User: The target is a bacterial NUDIX hydrolase: MVRPSSTIGRPPMLRKLPMRVIATYWRYTRGATLGAQGVVIDEAGRVLLVRHGYRPGWHFPGGGIEWRETAETALTRELFEEAGVILKGPARLHGFFANFAAMPNDHVALFVASEWERPRVPKPNHEIAESRFFARDELPEGTVAPVKRRLAEILDGAPVDATW

The starting binder is a nanobody: QVQLVESGGGLVQAGGSLRLSCAASGFTFSNSNTHWYRQAPGKEREWVAAIFLGSGRQHYADSVKGRFTISRDNAKNTVYLQMNSLKPEDTAVYYCNVQVFRGGSGVNSYWGQGTQVTVSS

How does it sit?

Reply: The structures and binding outcomes here are computational estimates, and none has been measured. The binder's Asn33, Phe52 and Phe101 lie against a helical stretch of the target from Glu72 to Glu81. Binder Tyr37, Arg45 and Asp62, all in the framework, reach target loops carrying Lys88, Glu117 and Lys123.

User: Binder Asn33 hydrogen-bonds to target Thr76, Arg57 pairs with target Glu66 and Glu81, and Phe101 rests on target Glu72, Thr73 and Thr76. Would binding be better or worse after N33E, R57M and F101R?

Reply: Far worse, by prediction. No reliable pose emerges, so lost salt bridges are only one possible cause.

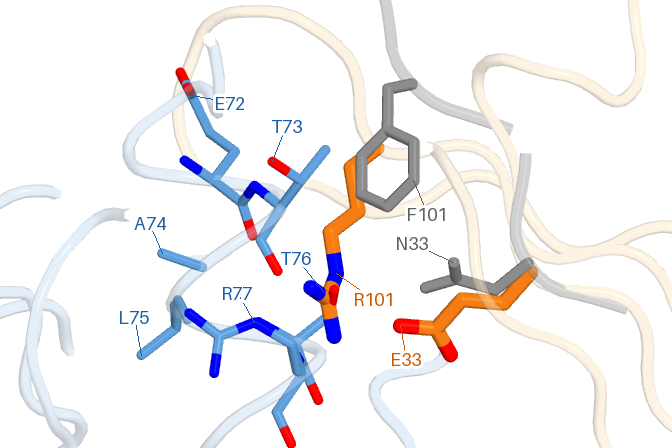
F101R and N33E are overlaid on the earlier pose near target Glu72, Thr73 and Thr76, with old side chains gray, new ones orange and target residues blue. Throughout, dashed lines are the polar contacts of just the one model drawn; some don't hold up in repeat predictions, and the text doesn't count them.

User: Binder Phe52 lies against target Arg77 and Phe80. Does binding survive F52V intact?

Reply: No, predicted binding weakens sharply. Valine reaches target Phe80 but not Arg77, and binder Arg57 loses target Glu66. Valine is probably too short to replace the ring.

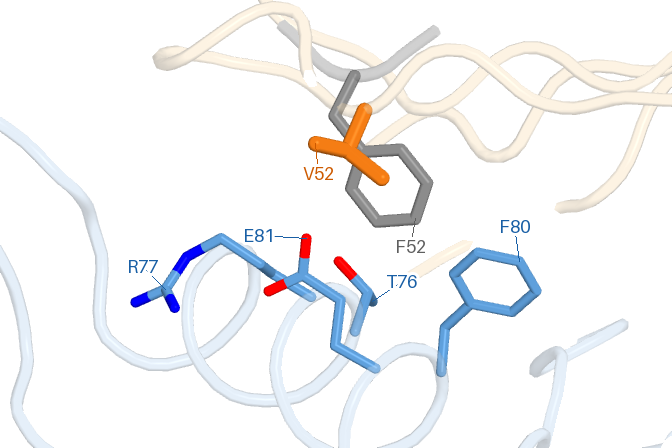
F52V is shown beside target Arg77 and Phe80.

User: Next to Phe52, binder Leu53 touches target Thr73, while Val107 grazes target Thr76 and Leu87. What do F52I, L53K and V107T do to binding?

Reply: They are predicted to weaken it greatly, leaving no dependable pose. Losing the ring may contribute, though the mutations cannot be separated.

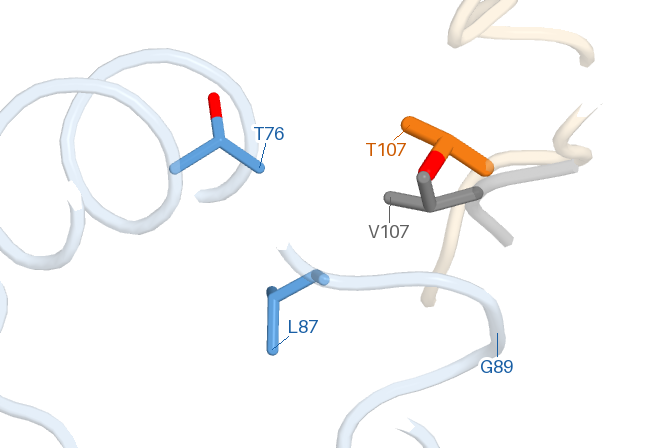
V107T is overlaid on the earlier pose near target Thr76, Leu87 and Gly89.

User: Would you keep or drop F52Y, which adds a hydroxyl to the ring facing target Arg77 and Phe80?

Reply: Either way; predicted binding hardly shifts. Tyrosine keeps both partners and adds target Thr76, suggesting the ring is what matters. Phenylalanine stays.

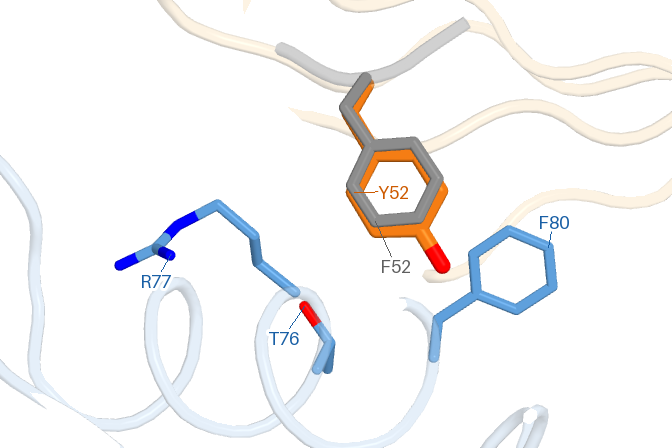
F52Y is shown with target Thr76, Arg77 and Phe80.

User: Binder Phe101 sits on the target helix, and Ser105 hydrogen-bonds to target Glu72 and Ala91. Is binding better or worse after F101Y and S105P?

Reply: Much worse, in the model. Tyrosine hydrogen-bonds to the helix, but proline merely brushes target Pro90. Proline lacks serine's hydroxyl and backbone NH, which may explain the loss.

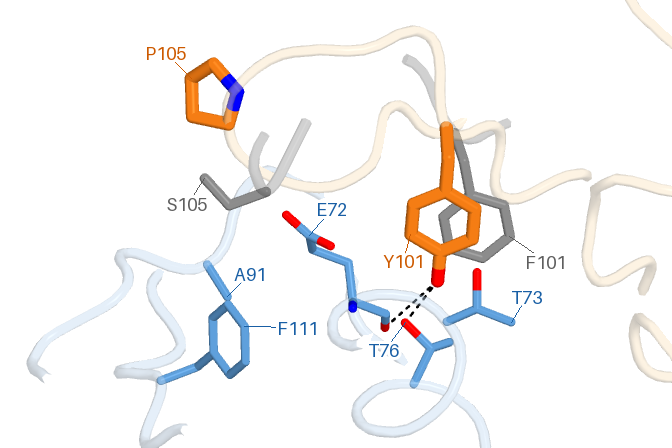
F101Y and S105P are shown near target Glu72, Thr76 and Ala91.

User: Binder Phe52, Leu53 and Phe101 all touch that helix. Does binding survive F52Y, L53N and F101R?

Reply: No, it is expected to fall steeply, and the pose is uncertain. F52Y alone is tolerated, so suspicion falls on the other mutations or the combination.

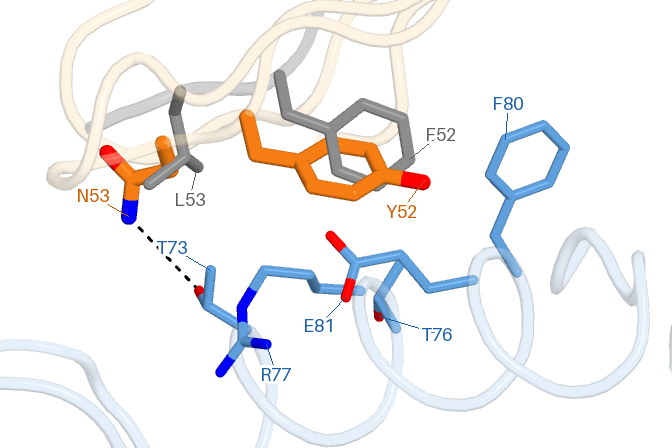
F52Y and L53N are shown near target Thr73, Arg77 and Phe80.

User: What does N33T do, given the binder asparagine's hydrogen bond to target Thr76?

Reply: It weakens predicted binding. Threonine makes no lasting contact, probably because its polar group has less reach.

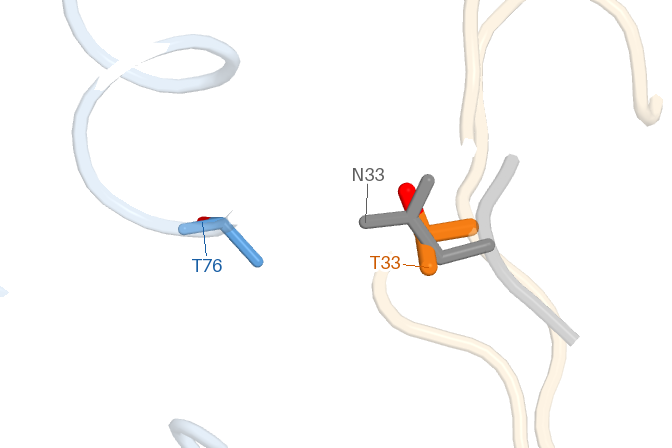
N33T is shown beside target Thr76.

User: Binder Asn97 hydrogen-bonds to target Lys88, while Phe101 and the Gly104 backbone meet target Glu72. Would you keep the N97G, F101G and G104R mutant?

Reply: Drop it; modelled binding suffers badly. These positions lose nearly all contact, the pose shifts, and binder Asp62 parts from target Lys123. The new glycines may also loosen the CDR3 loop.

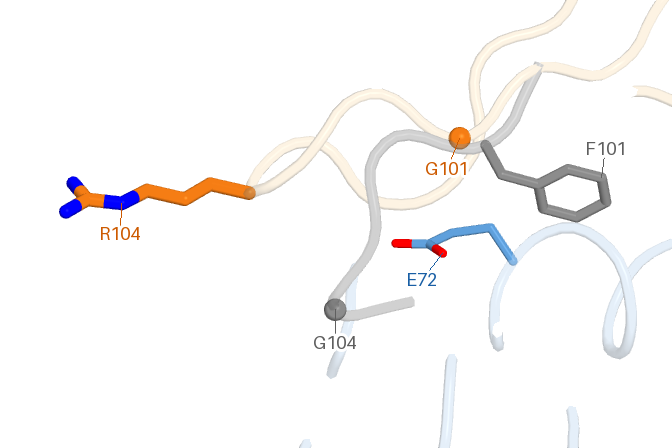
F101G and G104R are shown near target Glu72, with the old binder overlaid on the new pose.

User: Would binding be better or worse after F101I, replacing the ring on target Glu72, Thr73 and Thr76?

Reply: Better, by prediction, making this the best design so far. Isoleucine keeps target Glu72 and Thr73, and binder Gln99 gains target Ile86. The loop may settle differently, but the contacts don't clearly explain the gain.

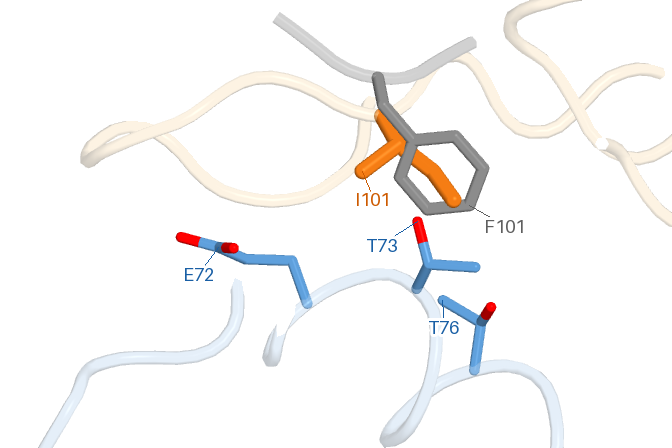
F101I is shown with target Glu72, Thr73 and Thr76.

User: With F101I carried forward, binder Asn108 has no stable target contact. Does binding survive N108G?

Reply: Yes, it is predicted to stay intact. Glycine makes no steady contact either, so there is probably little to lose. Asparagine stays.

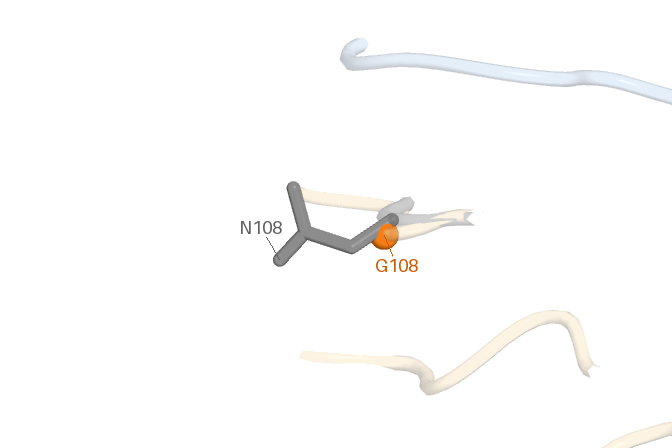
N108G is shown with no target residue close enough to draw.

User: Binder Leu53 touches target Thr73, and Arg57 pairs with target Glu66 and Glu81. What do L53Y and R57E do?

Reply: They greatly weaken computed binding, with no trustworthy pose. Placing glutamate between the target's acids plausibly causes repulsion, though tyrosine could contribute.

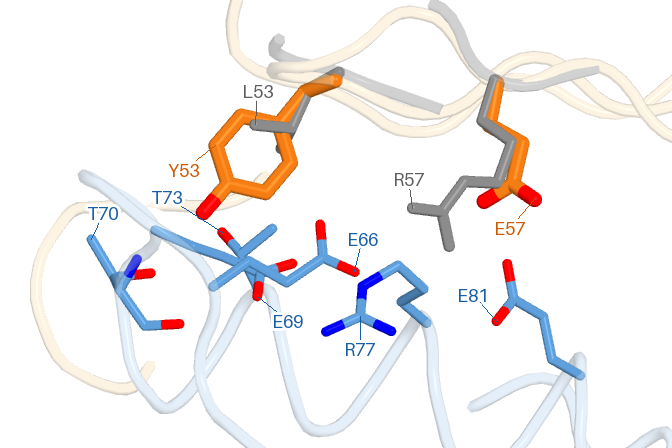
L53Y and R57E are overlaid on the earlier pose near target Glu66, Thr73 and Glu81.

User: Would you keep F52V on the F101I design, replacing the ring against target Arg77 and Phe80?

Reply: Drop it; predicted binding again suffers heavily. Valine holds only target Phe80, while binder Asn33 and Arg57 lose their bonds to target Thr76 and Glu66, respectively. The ring seems to support neighbouring contacts.

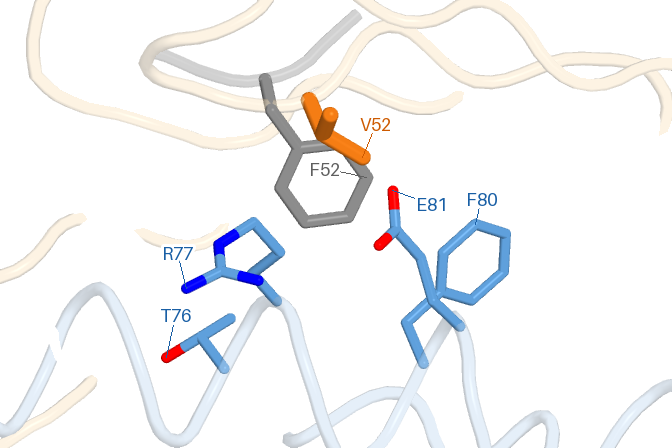
F52V is shown near target Thr76, Arg77 and Phe80.

User: Neither Phe29 nor Gly106 of the binder steadily touches the target. Is binding better or worse after F29I and G106L?

Reply: Better, the prediction says, and both join the best design so far. Binder Ile29 stays out of contact, but Leu106 settles against target Leu87 and Gly89. Binder Gly104 and Ser109 gain backbone hydrogen bonds to target Thr70 and Lys88, respectively. Leucine's added packing is a plausible cause, though it is not tested alone.

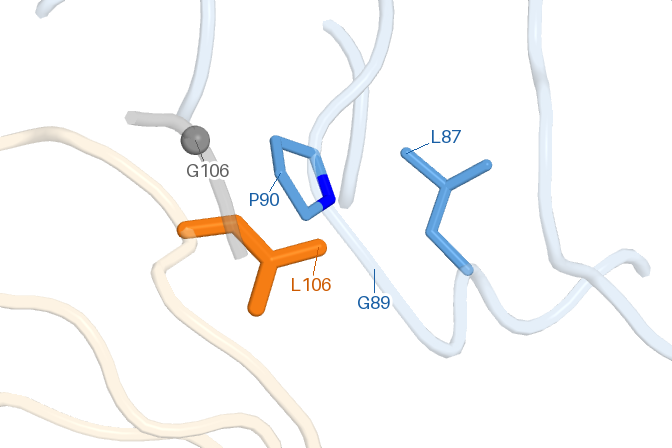
G106L is shown near target Leu87, Gly89 and Pro90, with the old binder overlaid on the new pose.

User: In that design, binder Leu53 rests on target Thr73, Ile101 only grazes it, and Asn108 skims target Lys88, Gly89 and Glu115. Does binding survive L53S, I101F and N108G?

Reply: Yes, and it is predicted to improve, so this becomes the best design so far. The restored phenylalanine covers target Glu72, Thr73 and Thr76, and binder Arg57 leans on target Arg77. The serine and glycine make only glancing contact. The ring may fit better in this setting, but no single mutation can take the credit.

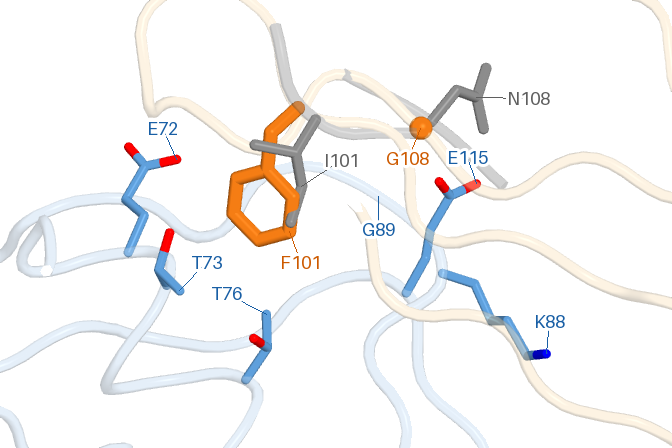
I101F and N108G are shown with target Glu72, Thr73, Thr76 and Lys88.

User: Binder Phe52 meets target Arg77 and Phe80, and Leu106 meets target Glu72, Leu87 and Gly89. What do F52L and L106I do?

Reply: They weaken expected binding severely. Binder Leu52 touches target Phe80 and Glu81 but not Arg77, Ile106 loses steady contact, and salt bridges to target Glu66 and Glu117 disappear. Both replacements are hydrophobic, so shape probably matters at one or both sites.

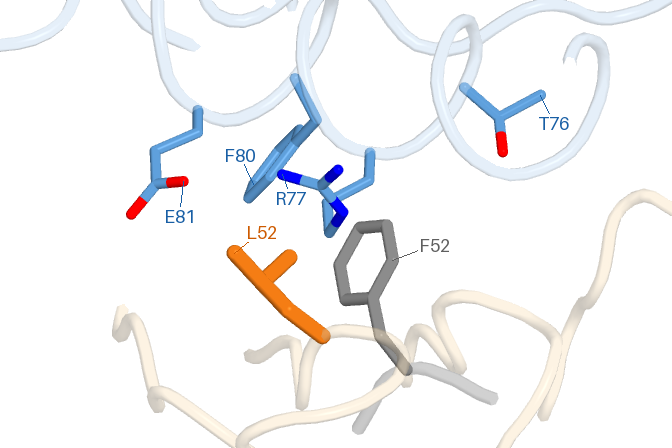
F52L is shown near target Arg77, Phe80 and Glu81.

User: The backbone of binder Gly104 hydrogen-bonds to target Thr70. Would you keep G104L or drop it?

Reply: Drop it; predicted binding suffers. Leucine touches target Thr70 but loses the hydrogen bond, perhaps because that bond needs glycine's backbone freedom.

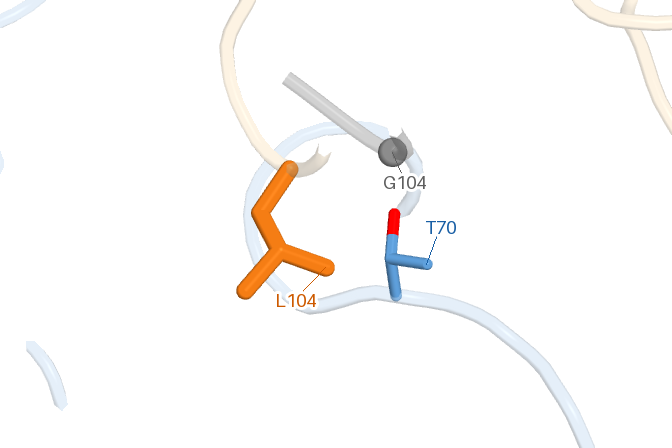
G104L is shown beside target Thr70.

User: Which design is best overall?

Reply: The one carrying F29I, L53S, G106L and N108G, which has a confidently modelled interface and is predicted to bind far better than the start: QVQLVESGGGLVQAGGSLRLSCAASGFTISNSNTHWYRQAPGKEREWVAAIFSGSGRQHYADSVKGRFTISRDNAKNTVYLQMNSLKPEDTAVYYCNVQVFRGGSLVGSYWGQGTQVTVSS

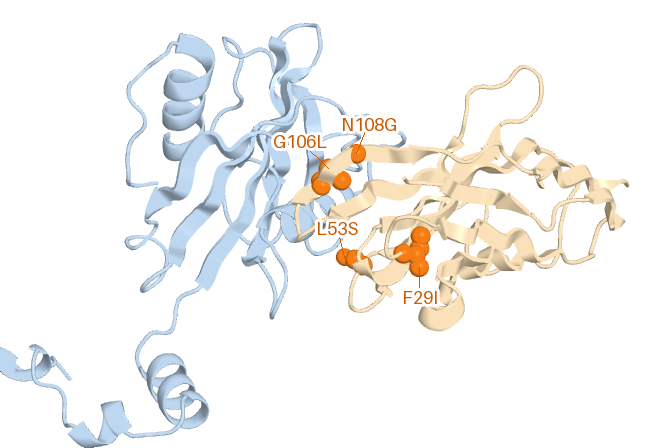
The final complex is shown with the target pale blue, the binder pale orange and side chains that differ from the start as orange spheres.

User: What does this target want from a binder?

Reply: Along the target helix, the predictions favor an aromatic ring at binder position 52 against target Arg77 and Phe80, asparagine at 33 for target Thr76, and arginine at 57 for target Glu66 and Glu81. Binder position 101 suits a hydrophobic side chain, phenylalanine or isoleucine depending on its surroundings.

Further along the binder's CDR3, they favor glycine at 104 and, less certainly, leucine at 106 against target Leu87 and Gly89. The best design also retains the framework's salt bridges to target Glu117 and Lys123.

They disfavor aliphatic residues at binder position 52, threonine at 33 and leucine at 104. Glutamate at 57, arginine or glycine at 101 and proline at 105 also look risky, though that evidence comes only from combined mutations.